User: What is the target?

Reply: It is a bacterial YchJ-like middle NTF2-like domain-containing protein, or possibly one domain of it.

User: And where does the nanobody sit? These are the starting sequences.

Target: MLTEPCPCQSKKNYQDCCQRYHKDPSKVPTTEHLLRARYTAFVYKLPNFIKQTMIEPALKAYDENFILHSPAQWKSLRILNKDKGGEFDNEGTIQFIVTCLETKESTKPFSVKENSLFKRINGFWVYEKALSIENNPISN

Nanobody: EVQLVESGGGVVQPGGSLRLSCVASRITYPILFWAWYRQTPGNQRDWLATIFLYGATGYADSVKGRFTVSRDNAKNTVYLQMNSLRPEDTALYYCRDLLHDYWGQGTLVTVSS

Predicted complex (target, then binder):
């Protein structure tokens, strides 16, 4: 895990990528780093990081049991567009696609396209809500 | 936007069975993560089961082995088969489109002798 490529597909190893932020969420410098760290937390089933990096209204949908018991095999994260969310911003959005297999044995993938809103609250980047969600978009 | 309507709740004796249904209308995409929850008075809604578009499932430990979630995509319907019911299963049961956070109105299940 530590010496393996980070699941977020940054081309860095996990220990040099998202693990830093899983150890200390306050070090997340941009919305892109947060998105990659949250994606990787779903892959590795790290519910505490997922919860700590949410605010309302997204937080009301948090469910630790769903995260821990999901059979999903997350395959890829592709970032399509970003608005703000840099080191000196206090908000930003990211449009992205994640691709998943329902189980390890599945051969038929599905995708979710989301445009997510992020805020910097007390120096910490957090996920606030999805502005839009599309299931199995035409262009994966 | 999707509209969800649950049905099939009622009164049943301990050890009995019930089958809940939830029909989705106004669908422009199939629901990817279709879930069942339940709620007792004064408590948060508890996740019970999720079924994915192509049939993969996950269950909360409290219902695993007793409850089975299934779906019929041609009918835009998700089901919850509840067996070996206990008084502790008495609750308002909801279905939910997890990704879009749409909820039904709920159907009441009462397990009592």

Reply: It covers the target's helical Phe66 and His69, strand residues Phe110, Val112, Ile133 and Asn135, and loops carrying Pro71 and Glu102. Numbering runs sequentially along each chain, without an antibody scheme. Every structure and effect here is predicted, and no binding has been measured.

User: Is the nanobody's Leu99 to Tyr mutant better, worse or the same for binding?

Reply: Worse, by prediction. Both side chains rest against the target's Val112 and Ile133 from CDR3. The contacts don't explain the loss, though leucine may fit these aliphatic neighbors better than a large, polar-tipped ring.

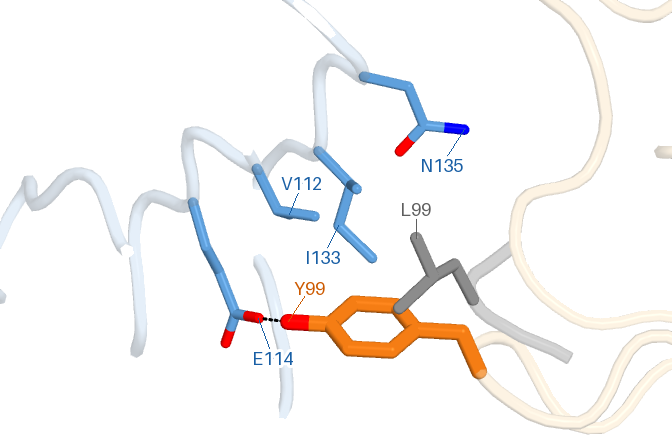
Leu99 to Tyr, with the old side chain gray, the new one orange, and the target's Val112, Glu114, Ile133 and Asn135 blue. Here and below, any dashes link polar atoms that lie close in one sampled model; only those that persist from model to model count as bonds in the text.

User: True or false: Phe33 to Glu, in CDR1, strengthens binding.

Reply: False; predicted binding gets far weaker. Phe33 lies against the target's Phe110, whereas the mutant cannot be placed reliably. A charge is probably costly on this aromatic surface.

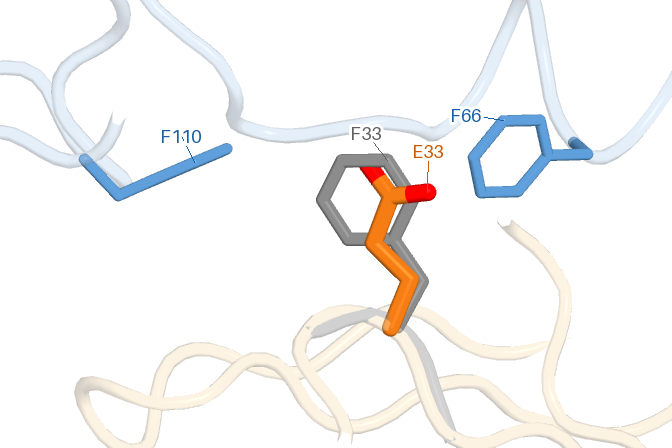
Phe33 to Glu, laid onto the parent's pose near the target's Phe66 and Phe110.

User: Tell me plainly whether Leu53 to Ser helps or harms.

Reply: It harms predicted binding severely. This CDR2 leucine hydrogen-bonds to the target's Glu102 through its backbone. Serine has the same backbone yet yields no dependable complex, so leucine's bulk may support the loop.

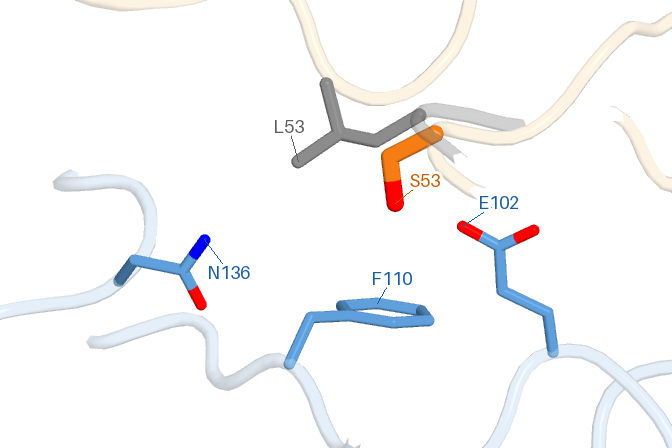
Leu53 to Ser, overlaid on the parent's pose beside the target's Glu102, Phe110 and Asn136.

User: Does Gly58 to Ser strengthen binding?

Reply: Yes, it is predicted to. In CDR2, glycine only grazes the target's His69, while serine settles against it, plausibly filling a small gap. The edit joins the parent sequence, the best design so far, on which each new mutant is built.

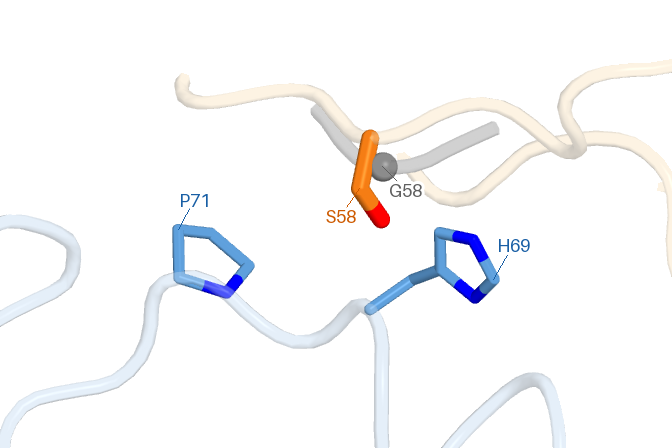
Gly58 to Ser beside the target's His69 and Pro71.

User: Does His100 to Gln represent an improvement?

Reply: Yes, a predicted improvement, and it is carried forward. This CDR3 position still touches the target's Ile133 and hydrogen-bonds to its backbone, and now also bonds to the target's Asn135. A flexible amide may suit this polar spot better than a ring. Elsewhere, the binder's Phe33 reaches the target's Trp74.

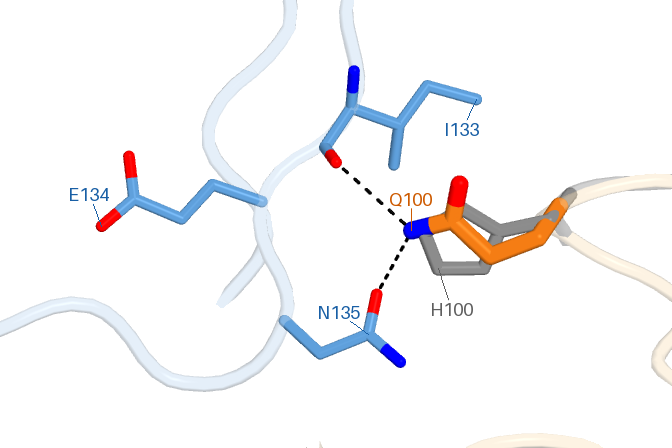
His100 to Gln with the target's Ile133, Glu134 and Asn135.

User: I only have budget for mutants that improve binding. Does Tyr54 to Arg qualify?

Reply: It doesn't; predicted binding goes down. Arginine preserves this CDR2 position's contacts with the target's Glu102 and Lys108, adding a hydrogen bond to the Lys108 backbone. However, the binder's Phe33 loses the target's Trp74, and a positive charge beside lysine may be unfavorable.

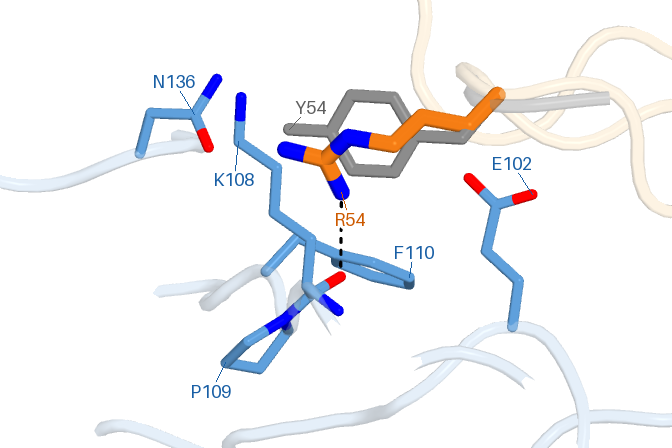
Tyr54 to Arg near the target's Glu102, Lys108 and Phe110.

User: Is Phe52 to Leu better, worse or the same?

Reply: Better in the predictions, so it enters the parent sequence. This CDR2 position keeps the target's Pro71, Ala72, Glu102 and Phe110 as neighbors, but the smaller hydrophobe seems to let the interface resettle. The binder's Phe33 gains the target's Phe66 and Ala72, and framework Tyr37 hydrogen-bonds to the target's Asp63. In exchange, the binder's Trp47 and Thr50 leave the target's Phe66, and Ser58 no longer presses against the target's His69.

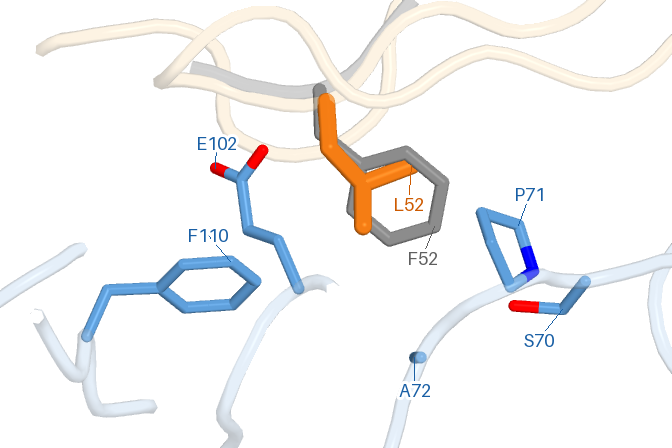
Phe52 to Leu among the target's Pro71, Ala72, Glu102 and Phe110.

User: True or false: Phe33 to Ile strengthens binding.

Reply: False; computed binding gets weaker. Phenylalanine now spans the target's Phe66, Ala72, Trp74 and Phe110, while isoleucine reaches only Phe66. The binder's Tyr29 picks up the target's Asn136, but its Pro30 and Leu99 lose the target's Asn135 and Val112, respectively. Together with the glutamate result, this suggests the position needs a broad aromatic ring.

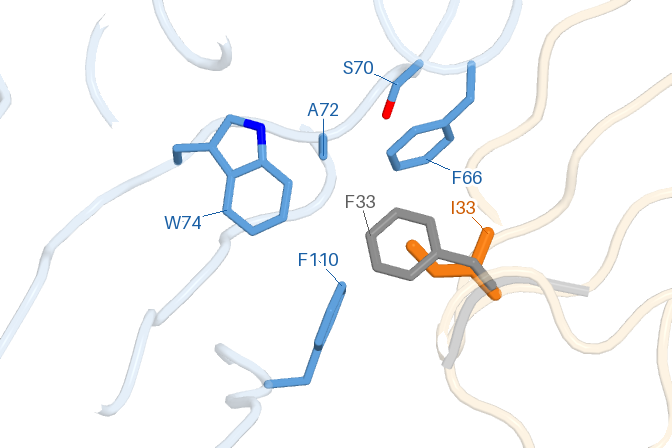
Phe33 to Ile facing the target's Phe66, Ala72, Trp74 and Phe110.

User: Does Leu98 to Tyr help or harm?

Reply: Neither, really, as modelled. Both touch the target's Phe66 from CDR3. The binder's Trp47, Thr50 and Ser58 recover their earlier packing, but its Arg96 loses a salt bridge to the target's Asp63 and a hydrogen bond to the target's Ala61 backbone. These changes may cancel, and leucine stays.

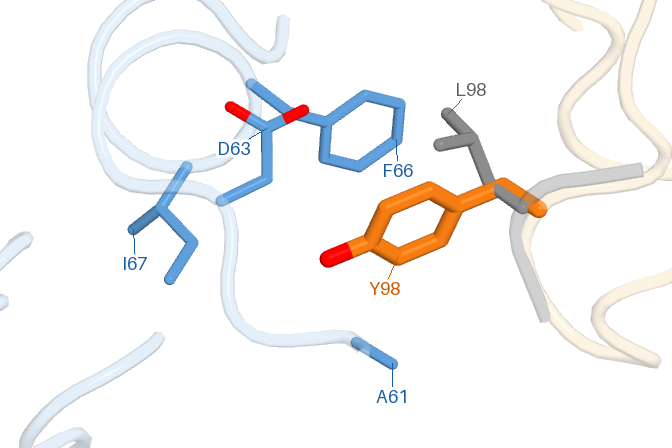
Leu98 to Tyr near the target's Ala61, Asp63 and Phe66.

User: Does Tyr29 to Gln strengthen binding?

Reply: No, predicted binding stays about the same, so tyrosine remains. Either CDR1 residue leans on the target's Asn135, suggesting the ring is dispensable. The binder's Leu99 gains the target's Phe66, while its Gln100 loses the bond to Asn135.

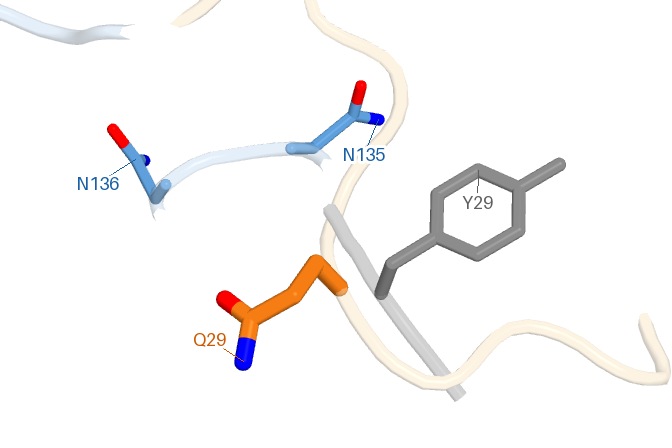
Tyr29 to Gln beside the target's Asn135 and Asn136.

User: Is Leu32 to His an improvement?

Reply: No, a large predicted regression. Histidine keeps this CDR1 position against the target's Phe110 and Asn135, and adds a hydrogen bond to its Asn136. Yet the binder's Leu52 and Leu53 both come away from Phe110, and its Pro30 loses a backbone bond to Asn135. A polar ring probably disrupts the hydrophobic cluster.

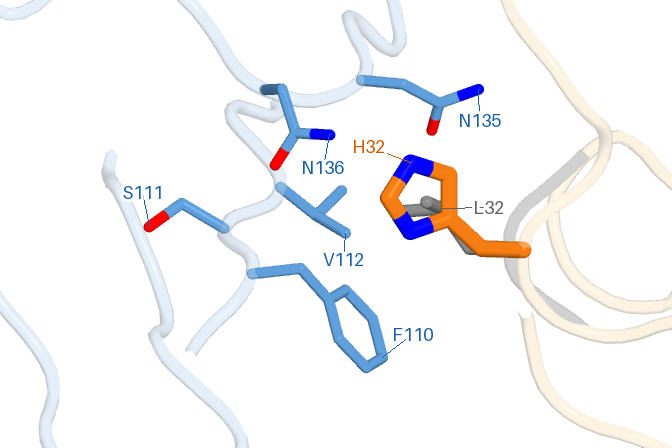
Leu32 to His with the target's Phe110, Asn135 and Asn136.

User: On my budget, does Ile31 to Leu qualify?

Reply: It doesn't; predicted binding is flat, and isoleucine stays. Both merely brush the target's Asn135 from CDR1. The binder's Tyr29 and Tyr54 gain hydrogen bonds while its Pro30 and Gln100 lose theirs, apparently an even trade.

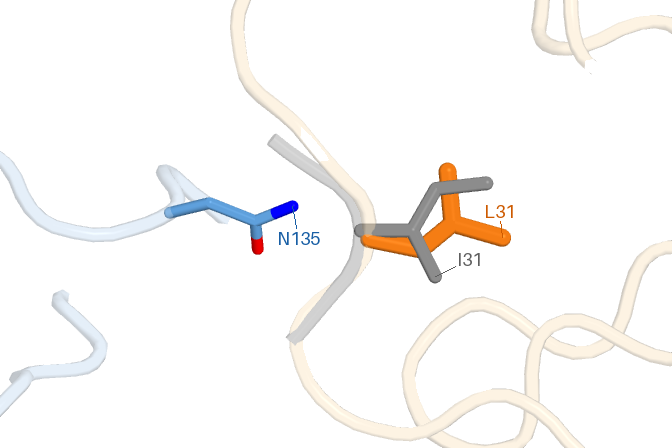
Ile31 to Leu near the target's Asn135.

User: Is Gln100 to Tyr better, worse or the same?

Reply: It is predicted to be worse. Tyrosine retains glutamine's contacts with the target's Ile133 and Asn135, hydrogen bonds included, so those alone cannot explain glutamine's advantage. The binder's Leu53 loses the target's Phe110, perhaps because the bulkier ring shifts the fit.

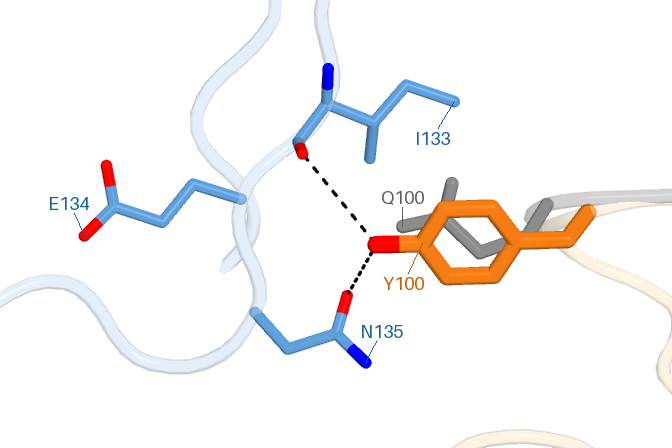
Gln100 to Tyr against the target's Ile133, Glu134 and Asn135.

User: True or false: Asp101 to Glu strengthens binding.

Reply: False; modelled binding weakens. Both acids touch the target's Ala61 from CDR3, and the contacts don't reveal why the longer one does worse.

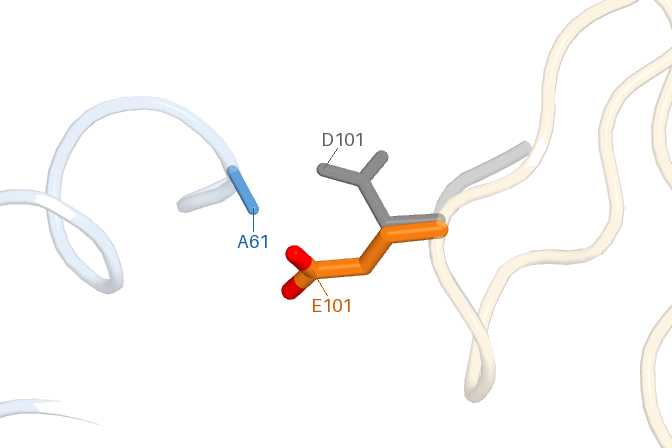
Asp101 to Glu beside the target's Ala61.

User: Tell me plainly whether Ala56 to Gln helps or harms.

Reply: It does great harm to predicted binding. This CDR2 alanine nestles against the target's Pro71 and Glu102, bonding to the latter through its backbone. The mutant has no reliable placement, likely because glutamine lacks room.

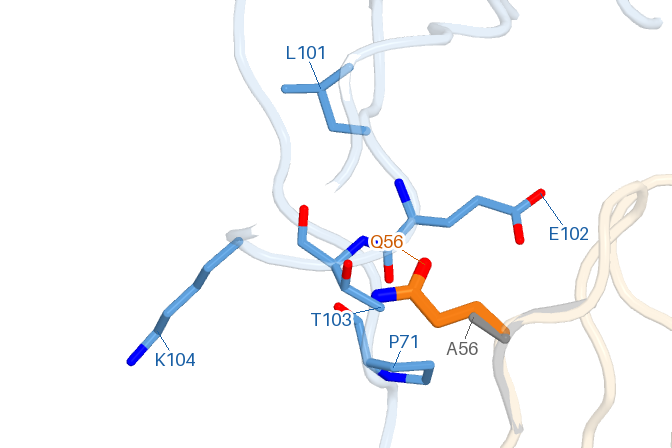
Ala56 to Gln, superimposed on the parent's pose near the target's Pro71, Glu102 and Thr103.

User: Which design comes out best overall?

Reply: The one combining Gly58 to Ser, His100 to Gln and Phe52 to Leu. It is predicted to bind far better than the start, with a confidently modelled interface.

Its sequence: EVQLVESGGGVVQPGGSLRLSCVASRITYPILFWAWYRQTPGNQRDWLATILLYGATSYADSVKGRFTVSRDNAKNTVYLQMNSLRPEDTALYYCRDLLQDYWGQGTLVTVSS

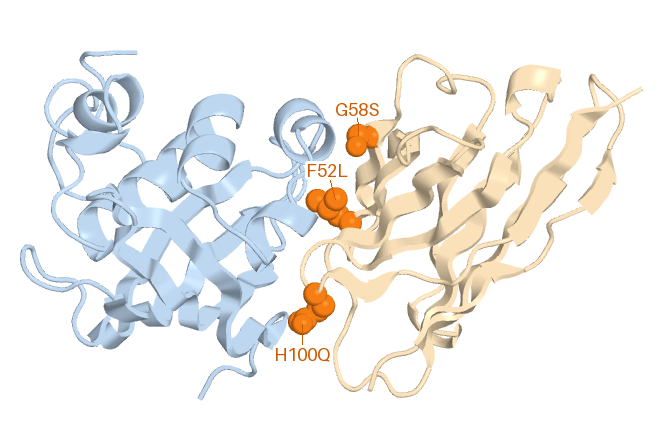
The whole final complex, with the target pale blue, the binder pale orange and the changed side chains as orange spheres.

User: So what does this target want from a binder?

Reply: The predictions favor a hydrophobic core: the binder's aromatic Phe33 spanning the target's Phe66, Trp74 and Phe110, with Leu32, Leu52 and Leu53 gathered around Phe110. The backbone of binder residues 53 to 56 holds the target's Glu102, and does best with Tyr54 and a small Ala56 retained.

Around that core, they favor the binder's Ser58 at the target's His69, Leu99 at its Val112, and Gln100 at its Ile133 and Asn135. The binder's Tyr37 and Arg96 meet the target's Asp63, though neither is tested by an edit. Binder positions 29, 31 and 98 tolerate the substitutions tried.

They argue against polar or charged replacements at binder positions 32, 33 and 53, losing the ring at 33, arginine at 54, and larger side chains at 56, 99, 100 and 101. An added hydrogen bond does not appear to repay disturbed packing around the target's Phe110.